The starting design is an antibody Fv that sits against a largely helical patch of a polymerase beta nucleotidyltransferase domain-containing protein from Bacteroidota. All structures and binding changes here are computed, not measured in a laboratory.

Target: MISQIRDHSEEIKMICKDHFVSKLFLFGSAVNGVFKPESDLDFAVLFSEKLTPLEHGEAFFSLQNALEKLFGRKVDLISYRVVKNPIFKEELDKTKITLYAA

Starting design: VH: EVQLVQSGAEVKKPGSSVKVSCKASGGTIRKYNVSWVRQAPGQGLEWMGGILPVMGLINYAQKFQGRVTITADESTSTAYMELSSLRSEDTAVYYCARPRTLAPLEKSWGQGTLVTVSS VL: NFMLTQPHSVSESPGKTVTISCTRSSGNIGDSFVYWYQQRPGSAPTTVIYRDDKRLSGVPDRFSGSIDSSSNSASLTISGLKTEDEADYYCQSWDMSVNDAVFGGGTKLTVL

Predicted starting complex, target first:
Amino acid sequence: MISQIRDHSEEIKMICKDHFVSKLFLFGSAVNGVFKPESDLDFAVLFSEKLTPLEHGEAFFSLQNALEKLFGRKVDLISYRVVKNPIFKEELDKTKITLYAA
Amino acid sequence: EVQLVQSGAEVKKPGSSVKVSCKASGGTIRKYNVSWVRQAPGQGLEWMGGILPVMGLINYAQKFQGRVTITADESTSTAYMELSSLRSEDTAVYYCARPRTLAPLEKSWGQGTLVTVSS
Amino acid sequence: NFMLTQPHSVSESPGKTVTISCTRSSGNIGDSFVYWYQQRPGSAPTTVIYRDDKRLSGVPDRFSGSIDSSSNSASLTISGLKTEDEADYYCQSWDMSVNDAVFGGGTKLTVL
């Protein structure tokens, strides 16, 4: 699964630039190796700190749709900046793979 | 090209409310921020607030918090701005606009709606 | 909140270059994106520059935007001035601490 995602690295770069992404991470089952054809893809995103809340929302919605179109499956997108649960955050930080950094 | 078409000019008494509409012709408002900006006669531009309908997000300028209500009707592709407790200093041209956040598209500002507040 | 200060008016001859400044009073100009709007008399504003230095589609390339961190300012530069460039120009940025837009006071450009 990770290699299939890396095969789209140029498309991911273009999408991220168009959406003001600072960093994009892959996590969840696609990283752990327990991934099925119907599994969702889990991404965490950091947007440019220059985006207002309304701009962030517009970019978030559009990014989720663009990633779903690229990979042909449901995408669970989370905003990394708002992750509050310390147990989830620690696990996310241990397992995440950076797909894009501005 | 999406055009923003606003409702017509209004004359209002102090203490009343006004509701200005902004219809997206040839497109949708669902996925895009709609911003409201006003301009008093001979003065500069002043942001009032904005809405992103698909996410249910609304932000108001501090100056207008408590007097302004911004809504959207996705089925008619129309955004609304309602300003309450009108005063004479609320006399202005009110504009809607779609700010450019993502890839370049043609700019879009409504034609403006003159609201005159007089007794 | 911070203020954005623009010169009240500027003038220059056709064919020449003018620069309109937009100085942020506190905090850093680079903390948020800067936008530039053109408004001709009797008309709605139009967007000229977004995200600091990007021209909107259809805006001539003689218009450019820039950021100068050392002077805490943004600039709109118009080269090859034409009489149709005569308008009011507004800069705008965001106060990210309160999620509120801040406009400059506007600059009247006269092309003589």

Numbering is sequential along each chain. Heavy-chain CDR-H1 and CDR-H2 lie along the target helix from Leu54 to Phe61, while CDR-H3 reaches target His19, Phe20, Glu55 and Ala59. The light chain covers target Phe20 and Lys50 through Pro53. Light-chain Tyr35 hydrogen-bonds to target Glu55, and light-chain Asp52 forms a salt bridge with target Lys50.

## Mutant 1

Heavy-chain Gly50 grazes target Leu54, and heavy-chain Leu57 skims target Pro53, Leu54 and Gly57. If only improved binding earns a place, does valine in place of Gly50 with tyrosine in place of Leu57 qualify?

Prediction: It does not; computed binding falls sharply, and the starting design remains the current lead. No reliable pose emerges, so crowding by the larger side chains is only a guess.

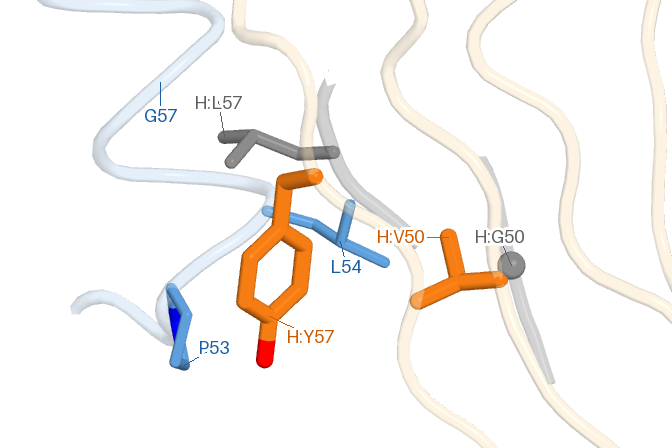
Heavy-chain Val50 and Tyr57 are laid onto the earlier pose near target Pro53, Leu54 and Gly57, with old side chains gray, new ones orange and target residues blue. The close-ups each come from a single predicted structure, whose polar contacts are dashed; the discussion ignores those that don't recur across predictions.

## Mutant 2

Heavy-chain Ile58 brushes target Leu54, and light-chain Gly30 brushes target Lys50. Is a mutant with tryptophan in place of Ile58 and glutamate in place of Gly30 predicted to bind more strongly?

Prediction: No, it appears comparable and is not kept. Glu30 makes a backbone hydrogen bond to Lys50 but no salt bridge, and Trp58 still hardly reaches Leu54. Both side chains seem peripheral.

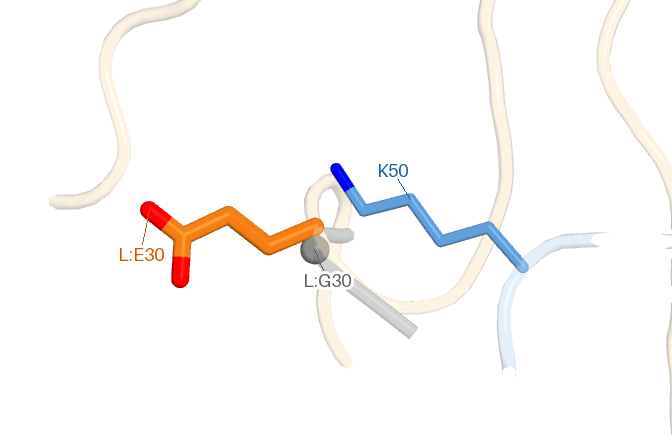
Glutamate in place of light-chain Gly30 is shown with target Lys50.

## Mutant 3

Heavy-chain Asn59 rests on target Leu54, and heavy-chain Thr101 on target Phe20 and Glu55. With serine in place of Asn59 and phenylalanine in place of Thr101, would binding get stronger?

Prediction: Yes, it is expected to strengthen, and this becomes the current lead. Both positions keep their contacts, and Phe101 adds target Leu51. Heavy-chain Met55 gains target Phe60, while heavy-chain Asn33 loses its hydrogen bond to the Leu54 backbone. A larger hydrophobic residue plausibly fills the space by Leu51 better, though either replacement could be responsible.

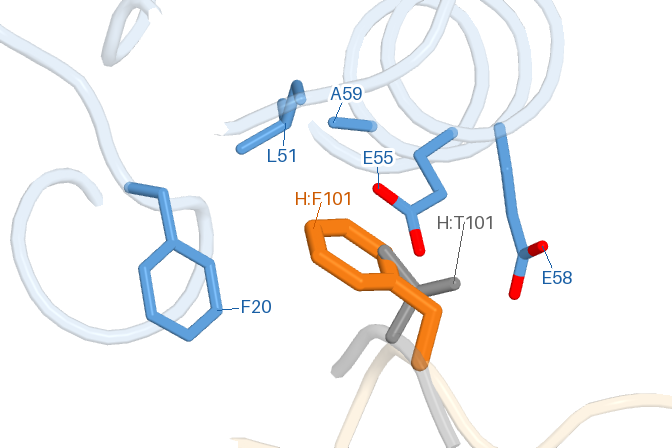
Phenylalanine in place of heavy-chain Thr101 is shown with target Phe20, Leu51 and Glu55.

## Mutant 4

In CDR-L3, light-chain Trp94 contacts target Thr52, and light-chain Met96 spans target Lys50, Leu51 and Thr52. Does serine in place of Trp94 with isoleucine in place of Met96 qualify as an improvement?

Prediction: It does not; modelled binding is flat, and the current lead stays. Ser94 only grazes Thr52, and Ile96 keeps Thr52 alone. New packing by heavy-chain Met55 on target Phe61 and heavy-chain Phe101 on target Glu58 may offset the losses.

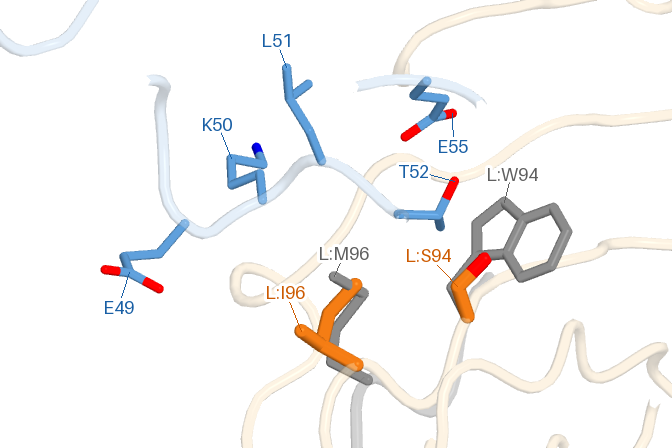
The light-chain replacements Ser94 and Ile96 appear with target Lys50, Leu51 and Thr52.

## Mutant 5

Heavy-chain Lys31 lies against target Phe61, and heavy-chain Met55 against target Gly57 and Phe60. Is stronger binding predicted with asparagine in place of Lys31 and serine in place of Met55?

Prediction: No, it appears weaker, and the pair is dropped. Asn31 merely brushes target Glu58, while Ser55 contacts only Phe61. Short polar side chains probably cover this aromatic patch less well.

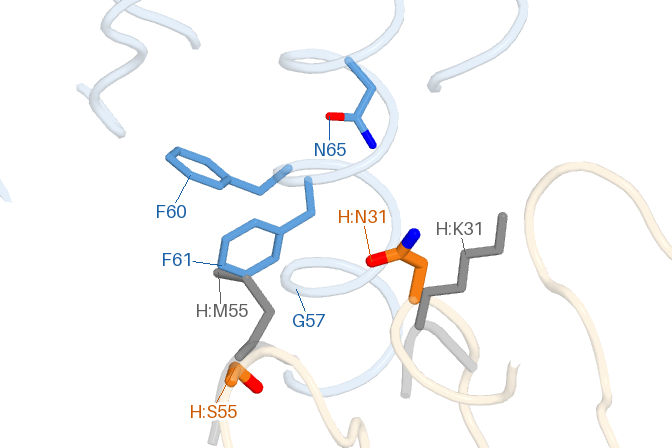
The heavy-chain replacements Asn31 and Ser55 appear with target Gly57, Phe60 and Phe61.

## Mutant 6

Heavy-chain Leu52 covers target Gly57 and Glu58, while heavy-chain Leu57 skims target Pro53, Leu54 and Gly57. Would tryptophan in place of Leu52 and isoleucine in place of Leu57 strengthen binding?

Prediction: No, computed binding weakens instead, so neither is kept. Trp52 holds the same partners and Ile57 settles on Pro53 and Leu54, but heavy-chain Ser59 and Leu102 lose target Leu54 and His19, respectively. The bulky indole or the branched isoleucine may shift the fit.

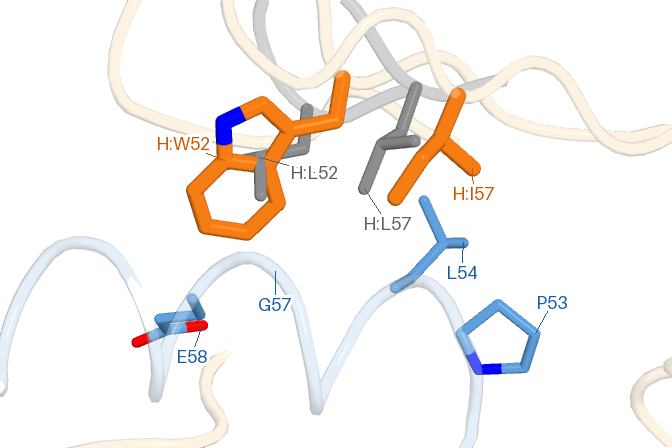
The heavy-chain replacements Trp52 and Ile57 appear with target Pro53, Leu54, Gly57 and Glu58.

## Mutant 7

Heavy-chain Asn33 touches target Leu54, and light-chain Met96 lies along target Lys50 through Thr52. Does isoleucine in place of Asn33 with glutamine in place of Met96 make the cut?

Prediction: It does; modelled binding goes up, and both join the current lead. Ile33 contacts target Leu54, Glu55 and Glu58, with a backbone hydrogen bond to Glu58. Gln96 hydrogen-bonds to the backbone of target Glu49 and Lys50. Nonpolar packing may suit the helix and an amide the loop, but their contributions cannot be separated.

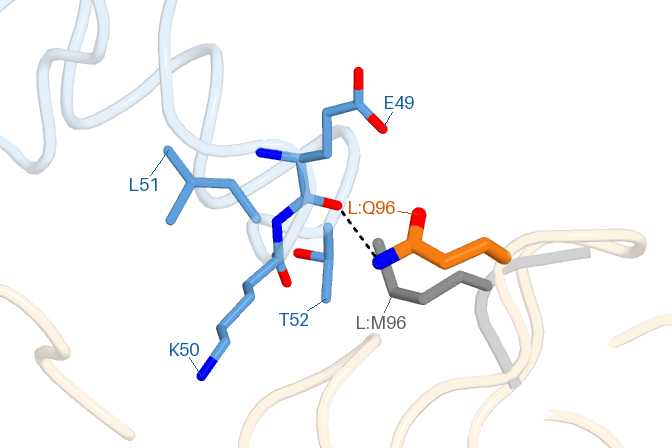
Glutamine in place of light-chain Met96 is shown with target Glu49 through Thr52.

## Mutant 8

Heavy-chain Met55 now covers target Gly57, Phe60 and Phe61, and light-chain Asn99 meets target Pro53. Is a mutant with isoleucine in place of Met55 and tyrosine in place of Asn99 predicted to bind more tightly?

Prediction: No, it appears far weaker and is set aside. Tyr99 adds target Thr52, though light-chain Trp94 loses Pro53. Ile55 leaves both phenylalanines and scarcely reaches Gly57. Methionine's flexible reach probably matters, although the tyrosine may also hurt.

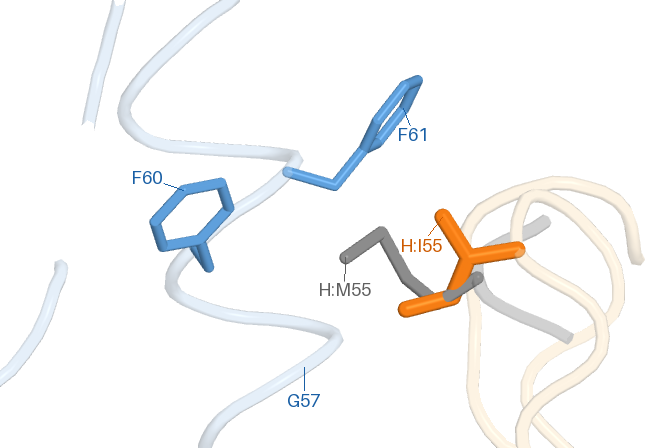
Isoleucine in place of heavy-chain Met55 is shown with target Gly57, Phe60 and Phe61.

## Mutant 9

Heavy-chain Ile33 engages target Leu54, Glu55 and Glu58, and light-chain Phe33 presses on target Phe20 and Lys50. With leucine in place of Ile33 and glycine in place of Phe33, would binding get stronger?

Prediction: No, it is expected to weaken greatly, and the current lead stands. The pose is too uncertain to assign contacts. Losing the aromatic ring may leave a gap, and leucine's different branching could contribute.

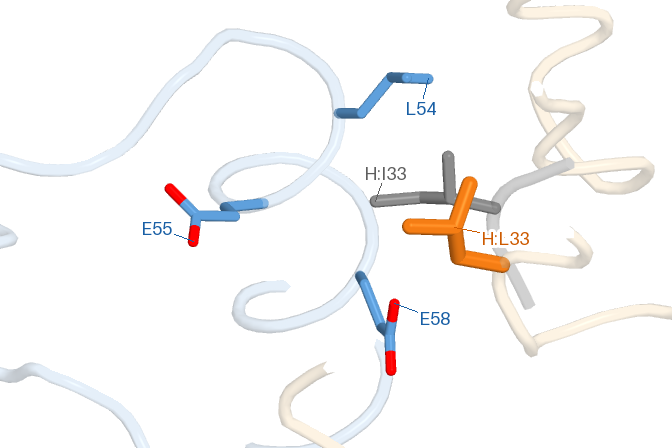
Leucine in place of heavy-chain Ile33 is shown with target Leu54, Glu55 and Glu58.

## Mutant 10

Heavy-chain Ile51 makes glancing contact with target Leu54. Does valine in place of Ile51 qualify as a gain?

Prediction: It does not; computed binding is flat, so isoleucine stays. Val51 is equally marginal, suggesting the lost carbon does little, although heavy-chain Phe101 picks up target Ala59.

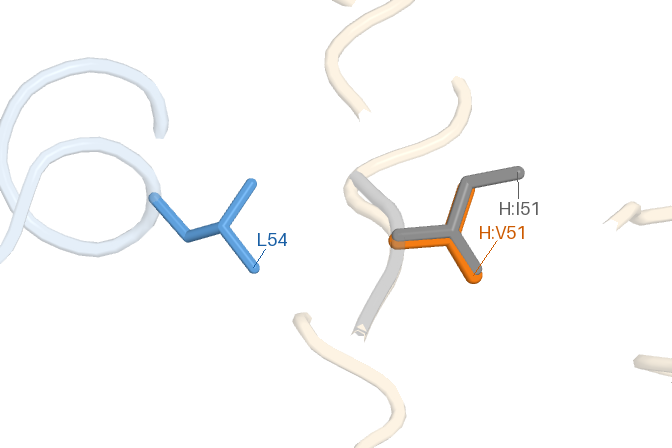
Valine in place of heavy-chain Ile51 is shown with target Leu54.

## Mutant 11

Heavy-chain Arg30 grazes target Phe61, and heavy-chain Val54 rests against it. Is stronger binding predicted with asparagine in place of Arg30 and proline in place of Val54?

Prediction: No, it appears weaker, and neither carries forward. Pro54 keeps Phe61, but Asn30 has no lasting contact. Heavy-chain Lys31 and Met55 lose target Phe61 and Gly57, respectively. Proline may constrain CDR-H2, or the asparagine may unsettle CDR-H1.

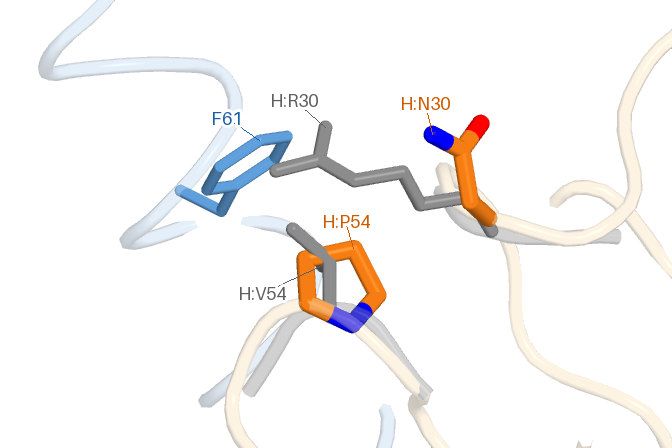
The heavy-chain replacements Asn30 and Pro54 appear with target Phe61.

## Mutant 12

Heavy-chain Phe101 sits among target Phe20, Leu51 and Glu55. If the binder carried isoleucine in place of Phe101, would binding strengthen?

Prediction: No, modelled binding stays about the same, and phenylalanine is retained. Ile101 loses Phe20 but holds Leu51 and Glu55, while heavy-chain Arg100 gains a salt bridge with target Glu58. An aliphatic side chain apparently suffices, perhaps helped by that bridge.

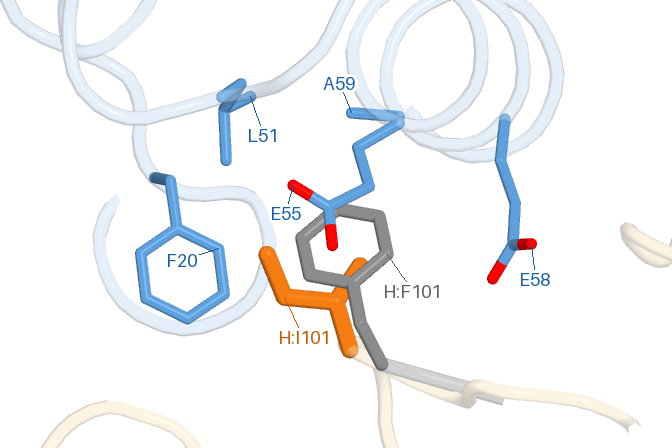
Isoleucine in place of heavy-chain Phe101 is shown with target Phe20, Leu51 and Glu55.

## Mutant 13

Heavy-chain Pro99, in CDR-H3, has no persistent contact with the target. Does valine in place of Pro99 earn a place?

Prediction: It does; computed binding rises, making this the current lead. Val99 only brushes target Glu58. Heavy-chain Phe101 gains a backbone hydrogen bond to Glu58, while heavy-chain Ile33 loses its bond and packing there. The benefit is probably indirect, with proline's removal letting the loop settle differently.

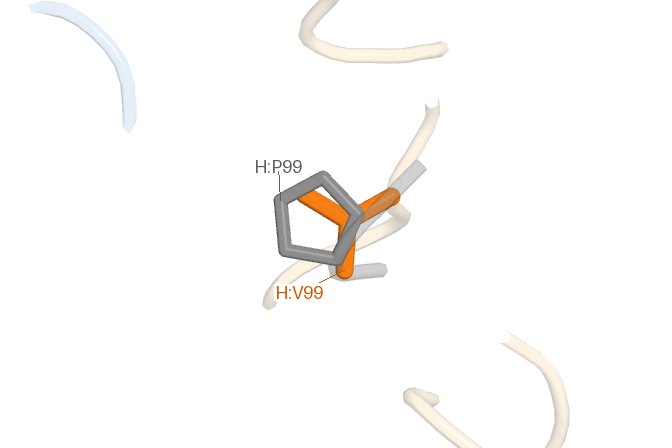
Valine in place of heavy-chain Pro99 is shown, with no target residue close enough to draw.

## Mutant 14

Heavy-chain Gly50 grazes target Leu54. Heavy-chain Leu102 nestles among target His19, Phe20, Glu58 and Ala59, with a backbone hydrogen bond to Glu58. Is a mutant with serine in place of Gly50 and lysine in place of Leu102 predicted to bind more strongly?

Prediction: No, it appears weaker and is dropped. Ser50 remains marginal. Lys102 keeps His19 and the backbone bond and reaches target Ser62, but gives up its other packing. A charge probably suits this partly nonpolar site poorly, though serine may share the blame.

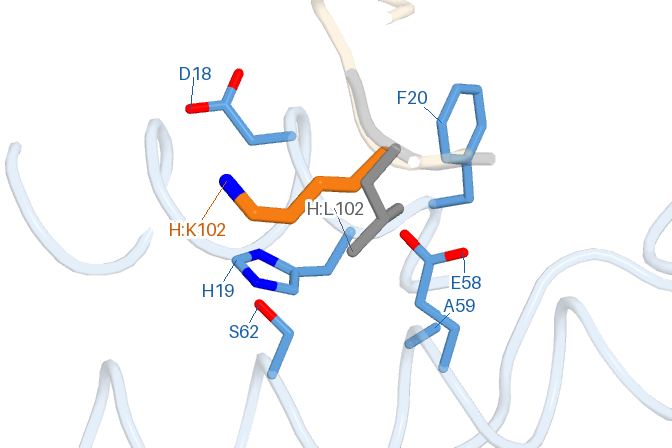
Lysine in place of heavy-chain Leu102 is shown with target His19, Phe20, Glu58, Ala59 and Ser62.

## Mutant 15

Light-chain Gly30 lightly touches target Lys50. Would arginine in place of Gly30 strengthen binding?

Prediction: No, it is expected to stay about the same, and glycine remains. Arg30 also just skims Lys50. With glutamate tolerated in mutant 2, charge here seems to matter little.

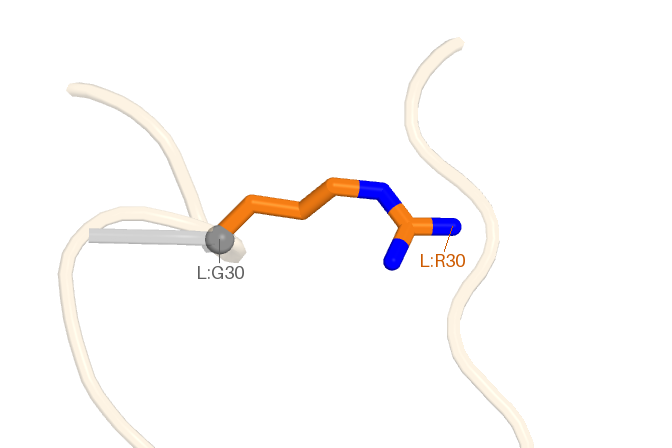
Arginine in place of light-chain Gly30 is shown, with no target residue close enough to draw.

## What this target wants

The best design is mutant 13, predicted to bind far better than the start. It carries heavy-chain Ile33, Ser59, Val99 and Phe101 with light-chain Gln96, and its interface is confidently modelled.

Final design: VH: EVQLVQSGAEVKKPGSSVKVSCKASGGTIRKYIVSWVRQAPGQGLEWMGGILPVMGLISYAQKFQGRVTITADESTSTAYMELSSLRSEDTAVYYCARVRFLAPLEKSWGQGTLVTVSS VL: NFMLTQPHSVSESPGKTVTISCTRSSGNIGDSFVYWYQQRPGSAPTTVIYRDDKRLSGVPDRFSGSIDSSSNSASLTISGLKTEDEADYYCQSWDQSVNDAVFGGGTKLTVL

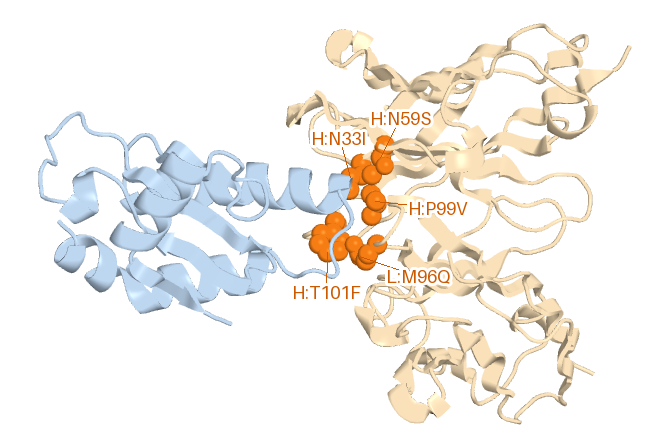
The final complex shows the target in pale blue, the binder in pale orange and side chains that differ from the start as orange spheres.

The predictions favor hydrophobic heavy-chain contacts: phenylalanine or isoleucine at 101 against target Leu51 and Glu55, Leu102 against target Phe20 and Ala59, Ile33 and Leu52 along the helix, and Val54 and a long, flexible Met55 near target Phe61. Valine is preferred over proline at heavy-chain 99. The favored light chain keeps aromatic Phe33 on target Phe20 and offers polar partners: Tyr35 for target Glu55, Asp52 for target Lys50 and Gln96 for the target loop's backbone.

The predictions disfavor mutants that shorten heavy-chain 55, enlarge heavy-chain 50 or 52, put proline at heavy-chain 54 or lysine at heavy-chain 102, or strip the ring from light-chain 33. Each of these cautions comes from paired replacements, so none is established for a single position.